Q: What are the target and the starting design?

The target is RNA polymerase factor sigma C from Bacillaceae: MQEDVVGEMVISIDDIIDQYGEDVWKLVFSYVQQEAVADDLTQDIFIKVYKKMHTYQGSSTIRTWIWKIAINHCKDYLKSWYKRNVQVQEDWVFQSLRSEGSIEHQIVQNDEDQKLEQEVLLLPVKYREVIYLFYYEEQSVKDISLLLQLKENTVKTRLRRAKQLLKERLVEE

The binder starts as this nanobody: QLQLVESGGGLVQAGGSMRLSCAASRNIEDFLMGWHRQAPGKQRELVAKIGGGLTSYADSVKGRFTISRDNTKNTVYLQMNSLKVEDTAVYYCAAPLPPSTQSYWGQGTQVTVSS

Predicted complex (target, then binder):
Amino acid sequence: MQEDVVGEMVISIDDIIDQYGEDVWKLVFSYVQQEAVADDLTQDIFIKVYKKMHTYQGSSTIRTWIWKIAINHCKDYLKSWYKRNVQVQEDWVFQSLRSEGSIEHQIVQNDEDQKLEQEVLLLPVKYREVIYLFYYEEQSVKDISLLLQLKENTVKTRLRRAKQLLKERLVEE
Amino acid sequence: QLQLVESGGGLVQAGGSMRLSCAASRNIEDFLMGWHRQAPGKQRELVAKIGGGLTSYADSVKGRFTISRDNTKNTVYLQMNSLKVEDTAVYYCAAPLPPSTQSYWGQGTQVTVSS
């Protein structure tokens, strides 16, 4: 859907996907931790962006607007996952069994950055998301506050607690 | 990796109470936690689940068993009241990480209810 005519630029959904697709996928993966789910949710997110893009009013950057849609979609998915998997007395979610101490779980760690990333993925979502946005995307506390609809002091407290939890895990090595 | 260790099992007379604990090696706030049991000669069955602010129970234990969680101790509990001989089983805790397809299981704790 290319709309470039007479030298004026019209941002198409294809341009948005080209520019933000990988970063949105990484954001989604930080929430859901499975490639197949991240693929599906990322597709859903850009369908939503396409349907809503002519309602974008420019009160924030286009990136911030996309990120709000993405974050909200991820949280809705996780909430619905709990509803589907707790309120019914079905145990199929437990059928994929894994026991501690399997030799296959001793994945060769390339460096300390990969160990840290793995430990971030194991944090509770409320801590993981602020760490990801602040350190990996280099967002300000103010911007994170707007994205997550949290007070800035709450963002700061969650960052501090997240760092404490990560320190505990890395020392336990 | 997540390690789960059950404790609190043992011998109890019918009508009695017992609390099982499942200690986790890391924060489990976002995990869906479940208790299962397996009686001799029977298939493993779900007893209770907790996650996302929700709980559910098998019909056979409703009103008698309560699942709870203490996130500051990384521990899930199963309070079992009005125990019956039919509740005799090995009890396992399990923890899938949403929306993971992987579940971690403990080694189990024996509960024996005598008449």
């Amino acid at each position: 859907m290319q709309e470039d005519v007479v030298g004026e630029m019209v941002i198409s959904i294809d341009d948005i996907i080209d520019q933000y697709g990988e970063d949105v996928w990484k954001l989604v993966f930080s929430y859901v931790q499975q490639e197949a789910v991240a693929d599906d949710l990322t597709q859903d997110i850009f369908i939503k962006v396409y349907k809503k893009m002519h309602t974008y009013q420019g009160s924030s950057t286009i990136r911030t607007w996309i990120w709000k849609i993405a974050i909200n979609h991820c949280k809705d998915y996780l909430k619905s996952w709990y509803k589907r998997n707790v309120q019914v007395q079905e145990d199929w979610v437990f059928q994929s069994l894994r026991s501690e101490g399997s030799i296959e779980h001793q994945i060769v760690q390339n460096d300390e950055d990969q160990k840290l990333e793995q430990e971030v993925l194991l944090l509770p979502v409320k801590y993981r998301e602020v760490i990801y946005l602040f350190y990996y995307e280099e967002q300000s506390v103010k911007d994170i506050s707007l994205l997550l609809q949290l007070k800035e002091n709450t963002v700061k407290t969650r960052l501090r607690r997240a760092k404490q939890l990560l320190k505990e895990r890395l020392v336990e090595e | 990796q997540l390690q789960l260790v059950e404790s609190g099992g043992g011998l109890v007379q019918a009508g009695g109470s017992m609390r099982l604990s499942c200690a986790a090696s890391r924060n489990i706030e976002d995990f869906l936690m479940g208790w299962h049991r397996q009686a001799p000669g029977k298939q493993r069955e779900l007893v209770a689940k907790i996650g996302g602010g929700l709980t559910s129970y098998a019909d056979s234990v409703k009103g008698r068993f309560t699942i709870s969680r203490d996130n500051t101790k990384n521990t899930v509990y199963l309070q079992m009241n009005s125990l019956k001989v039919e509740d005799t089983a090995v009890y396992y805790c399990a923890a899938p990480l949403p929306p993971s397809t992987q579940s971690y299981w403990g080694q189990g704790t024996q509960v024996t209810v005598s008449s």

How does one sit on the other?

A: Every structure and outcome here is a computational prediction, unconfirmed by measurement. Numbering is sequential along each chain, not by an antibody scheme.

The nanobody surrounds target F94 with L32, H36, K49, A94, P96, S103 and W105. In CDR3, P98 and P99 rest against an aromatic patch formed by target Y77, W81 and Y82. CDR2 follows the target from K83 to E90, while CDR1 forms salt bridges from R26 to target E119 and from E29 to target K126. This design is our first template, meaning the best so far, on which changes are made.

Q: Does the G52→L + P96→R + Q102→R variant outperform the template?

A: No, it is predicted to underperform badly. In the template, P96 lies against target V93 and F94, while G52 and Q102 graze target Y82 and S96. All three side chains grow, so crowding is possible, but the variant has no reliable pose to explain the loss.

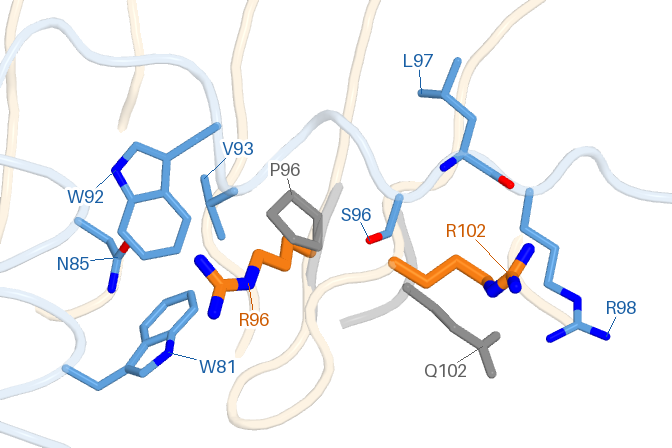
P96→R + Q102→R overlaid on the template's pose near target W81, V93 and R98, with old side chains gray, new ones orange and target residues blue. These views use one predicted model apiece and draw its polar contacts as dashes; only those that persist from model to model count as bonds in the text.

Q: After S56→L + P98→M, how well does the nanobody bind?

A: Probably far less well, and its modelled placement is uncertain. S56 in CDR2 hydrogen-bonds to target Q89 and the V86 backbone, and P98 leans on target W81 and Y82. Leucine lacks the hydroxyl and methionine lacks proline's rigidity, so either could be responsible.

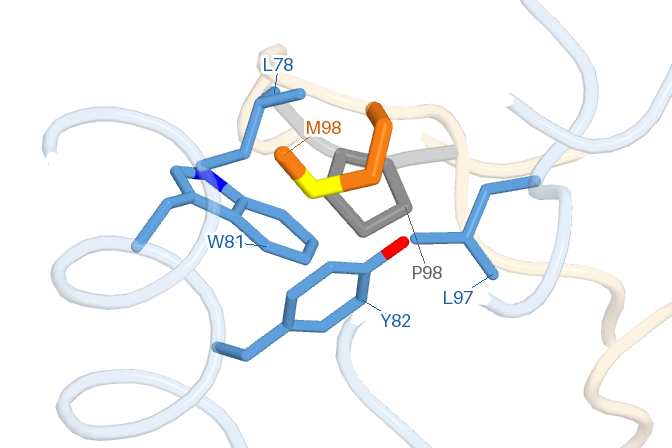
P98→M beside target W81 and Y82.

Q: Evaluate G52→N + L54→V: better, worse or equivalent?

A: A much worse predicted binder, with no dependable pose. L54 in CDR2 covers target K83, V86 and Q87, which the shorter valine may struggle to reach. Its effect cannot be separated from that of asparagine arriving beside target Y82.

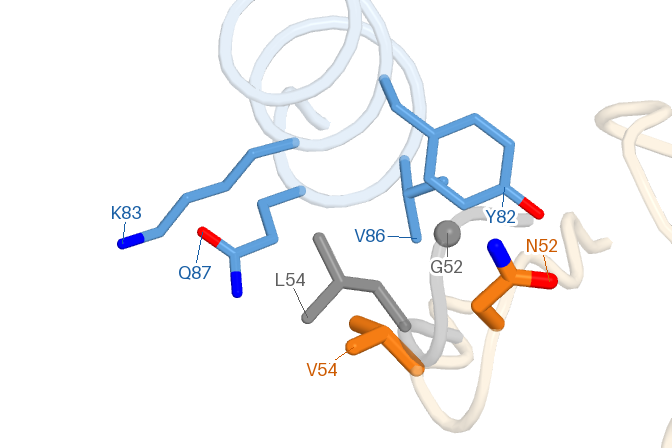
G52→N + L54→V near target Y82, K83, V86 and Q87.

Q: Is P99→L + Q102→W an improvement on the template?

A: No, the prediction is far poorer. P99 nestles among target V32, Y77 and W81, with its backbone hydrogen-bonded to target Q34, whereas Q102 hardly participates. Losing the compact ring may disturb that fit, though no clear arrangement emerges to confirm it.

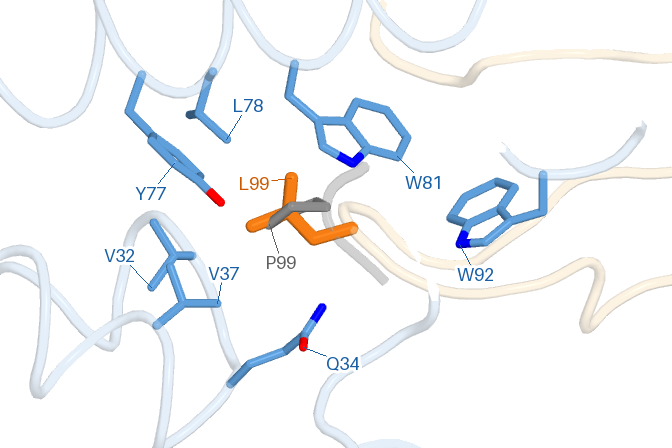
P99→L among target V32, Q34, Y77 and W81.

Q: How does binding fare after G52→L + P99→L?

A: It is expected to be much weaker. Leucines replace both the glycine near target Y82 and the proline against target W81, and the nanobody cannot be placed with confidence. Greasy side chains beside aromatic ones apparently do not guarantee a fit.

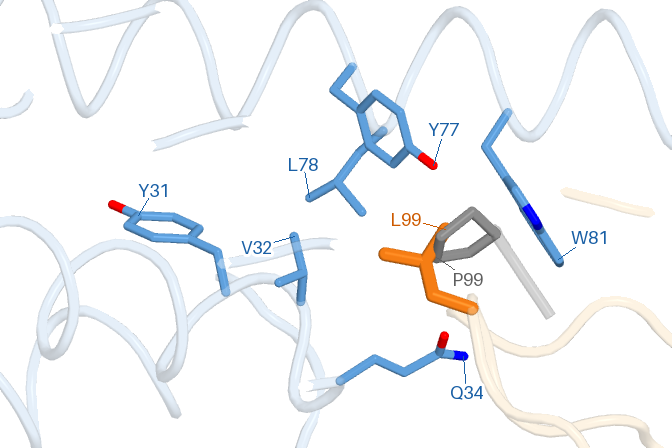
P99→L near target Y31, V32, Y77 and W81.

Q: Is T55→Y + P99→N better, worse or equivalent?

A: Far worse, as computed, and without a trustworthy pose. T55 in CDR2 only brushes target V86, and tyrosine adds considerable bulk there. Asparagine puts a polar amide into P99's largely hydrophobic niche. Either might be a poor match.

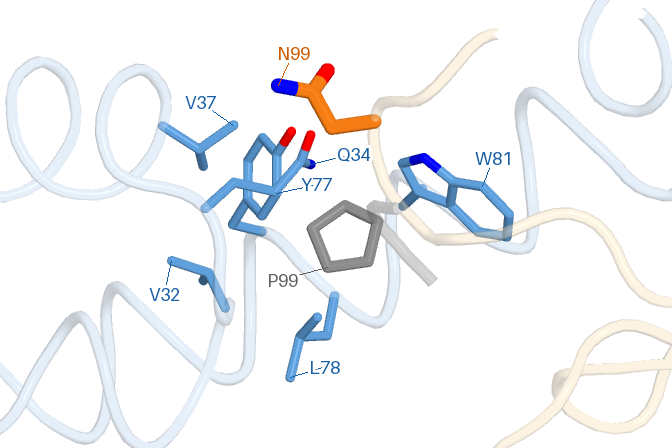
P99→N overlaid on the template's pose near target V32, Y77 and W81.

Q: Does R26→N + S56→V + P99→T outperform the template?

A: No, predicted performance is on par, so the template stays. N26 hydrogen-bonds to target E119 in place of the salt bridge, and no longer holds a positive charge near target R169. V56 trades hydrogen bonds for packing against target V86. T99 retains target Y77 and W81 and hydrogen-bonds to the V32 backbone, suggesting that a compact residue can stand in for proline.

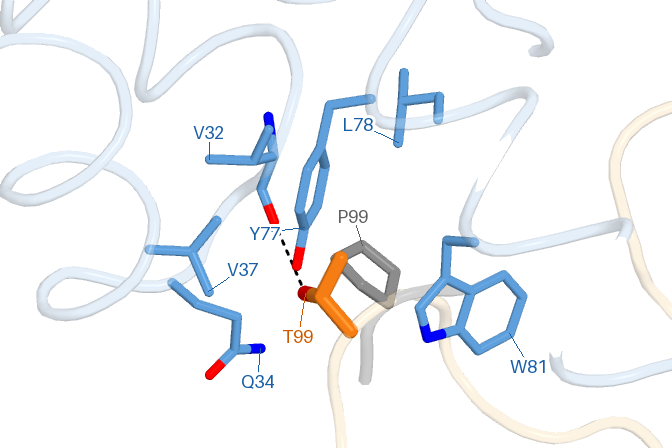
P99→T among target V32, Y77 and W81.

Q: After L54→W + P99→W + Q102→S, how well does it bind?

A: Probably much less well, with no convincing modelled pose. L54 and P99 already lie against target V86 and W81 respectively, so tryptophans may overfill those sites. Serine replaces a glutamine that scarcely reaches target S96.

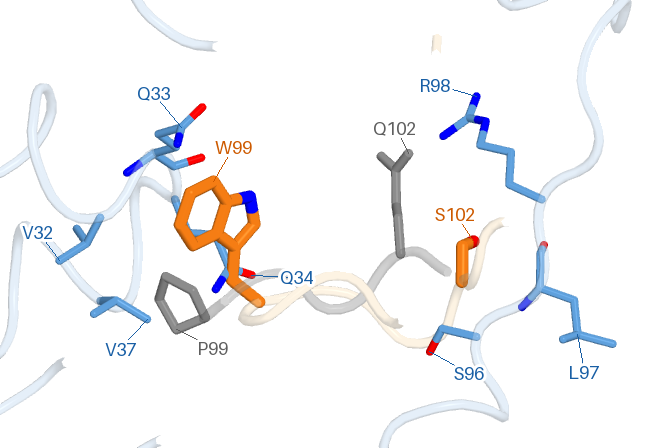
P99→W + Q102→S overlaid on the template's pose near target V32, Q34 and S96.

Q: How would you rate L54→W + P99→W + S103→E?

A: Much worse in predicted binding, and the new contacts are uncertain. S103 touches target F94 and hydrogen-bonds to the V93 backbone, a donor role glutamate cannot fill. The recurring tryptophans are also suspects, but neither is tested alone.

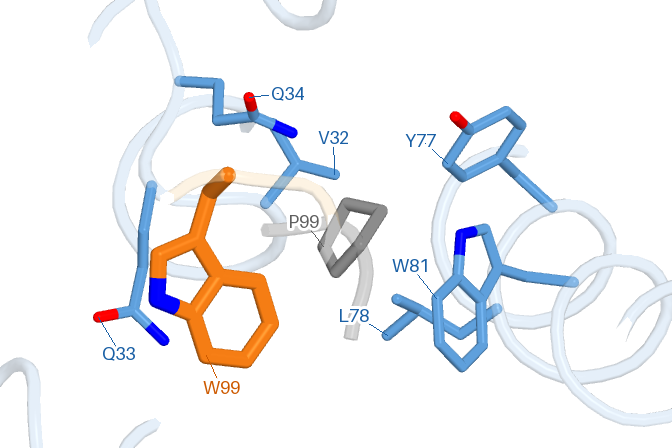
P99→W overlaid on the template's pose near target Y77, L78 and W81.

Q: Does D30→Q + S56→G + S100→D beat the template?

A: No, it is computed to fall far behind, with its position unresolved. D30 links the target's Y82 and P124–V125 regions, and the longer glutamine may miss its hydrogen bond to the V125 backbone. Glycine removes S56's hydroxyl, while D100 adds charge where serine skims target Q34 and W81.

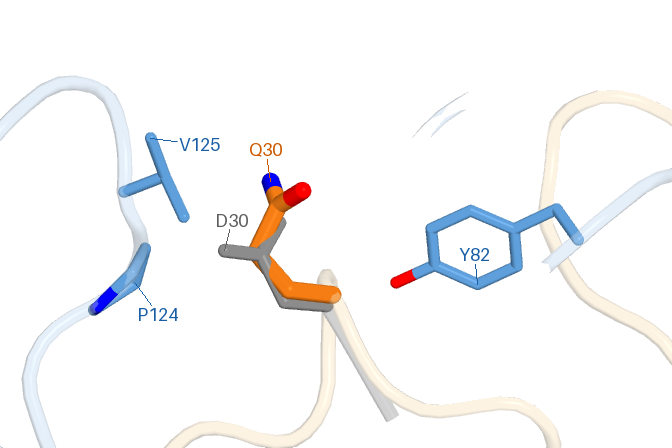
D30→Q overlaid on the template's pose near target Y82, P124 and V125.

Q: What happens to binding after G51→F + P98→F + S103→Y?

A: It is predicted to drop sharply. Large rings replace small residues near target V86, W81 and F94 respectively. There may be too little room for them, although no reliable structure shows a clash.

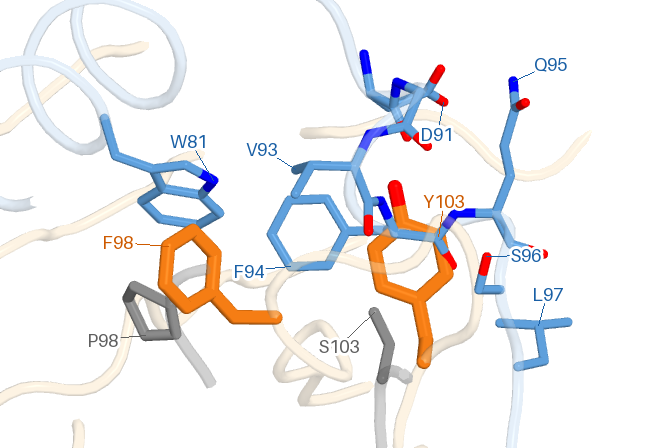
P98→F + S103→Y overlaid on the template's pose near target W81, V93 and F94.

Q: Evaluate F31→Y + G52→D + Q102→E: better, worse or equivalent?

A: Equivalent in the predictions, so the template is unchanged. D52 gains a salt bridge to target K79 and rests on Y82, showing that this position need not be glycine. Y31 and E102 remain marginal, and binder K49 loses its hydrogen bond to the target E90 backbone. The gains and losses may cancel.

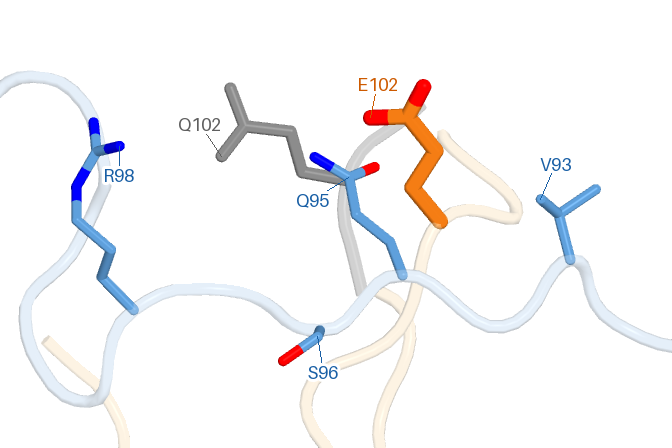
Q102→E near target V93, Q95, S96 and R98.

Q: Does P96→R + L97→P outperform the template?

A: Yes, by a large predicted margin, and it becomes the template. R96 keeps contact with target F94, reaches W81, and hydrogen-bonds to N85 and the V93 backbone. P97 settles against target L122, which leucine only grazed, and may stiffen CDR3 in a useful shape. The two changes are not separated here, but P96→R fared badly with other partners, so arginine is no guarantee.

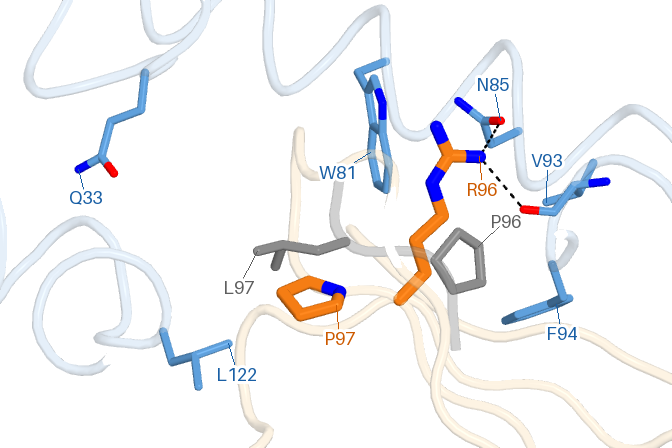
P96→R + L97→P near target W81, N85, F94 and L122.

Q: After D30→N + L54→E + Q102→P, how well does it bind?

A: Probably far less well than the new template, the predictions say. N30 loses aspartate's hydrogen bond to the target V125 backbone, perhaps because a neutral amide is a weaker acceptor. E54 keeps target V86 but loses K83, and P102 gives up glutamine's contact with target E104. Binder S25 also loses its bond to target R169.

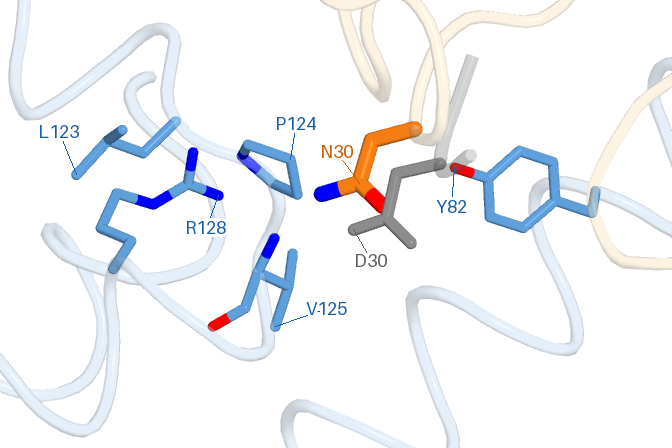
D30→N near target Y82, P124, V125 and R128.

Q: Is G52→D + R96→A + Q102→E better, worse or equivalent?

A: A better predicted binder, and all three changes carry forward. D52 pairs with target K79 and lies against Y82, which glycine hardly reached. E102 leaves target E104 for a salt bridge with R98, which binder Y104 now touches too. A96 surrenders arginine's hydrogen bonds and most of its packing, so those appear dispensable here. The same acidic changes brought no gain alongside F31→Y; perhaps the altered CDR3 now lets E102 reach its partner.

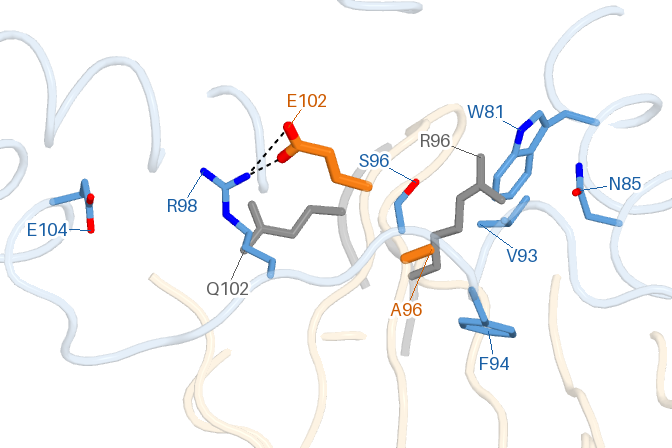
R96→A + Q102→E near target W81, F94, R98 and E104.

Q: Does D30→Y + S103→R improve on that template?

A: No, it is predicted to underperform by a wide margin. Y30 loses the hydrogen bond to the target V125 backbone, and binder N27 and E29 lose contact with target P124. R103 engages target V93, but gives up serine's contact with F94 and its backbone pairing with R98. Both larger residues may displace their loops.

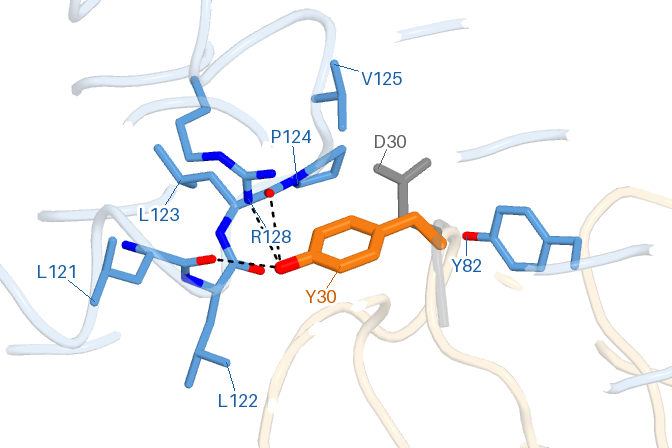
D30→Y near target Y82, P124 and V125.

Q: Which design comes out best overall?

A: The one carrying G52→D + P96→A + L97→P + Q102→E relative to the start. It is predicted to bind far better than the starting design, with a confidently modelled interface.

Its sequence is: QLQLVESGGGLVQAGGSMRLSCAASRNIEDFLMGWHRQAPGKQRELVAKIGDGLTSYADSVKGRFTISRDNTKNTVYLQMNSLKVEDTAVYYCAAAPPPSTESYWGQGTQVTVSS

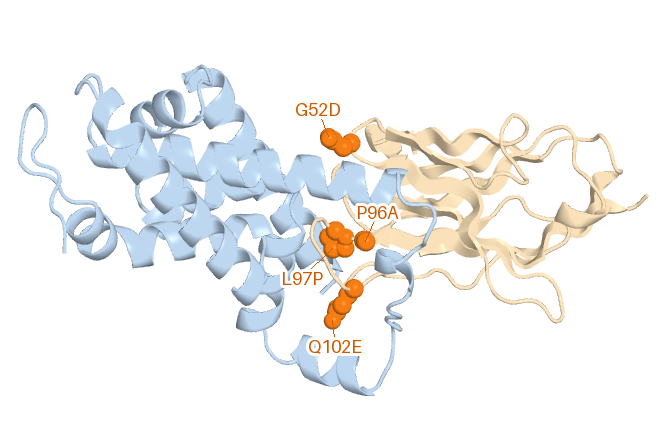
The whole final complex, with the target pale blue, the binder pale orange and side chains that differ from the start as orange spheres.

Q: What does this target want from a binder?

A: The predictions favor a snug core with complementary charges around it. Binder L32, H36, K49, A94, S103 and W105 enclose target F94, while P98 and P99 meet the patch around target W81 and P97 meets target L122. Acidic residues at binder positions 52 and 102 suit target K79 and R98, at least with the altered CDR3. In CDR1, E29 pairs with target K126, and D30 bonds to the target V125 backbone.

They also favor keeping aspartate at binder position 30, leucine at 54, proline at 98, serine at 103, and proline or possibly threonine at 99. Avoid extra bulk at those sites and the loss of their backbone hydrogen bonds. Because every variant combines changes, each single-position preference remains an inference.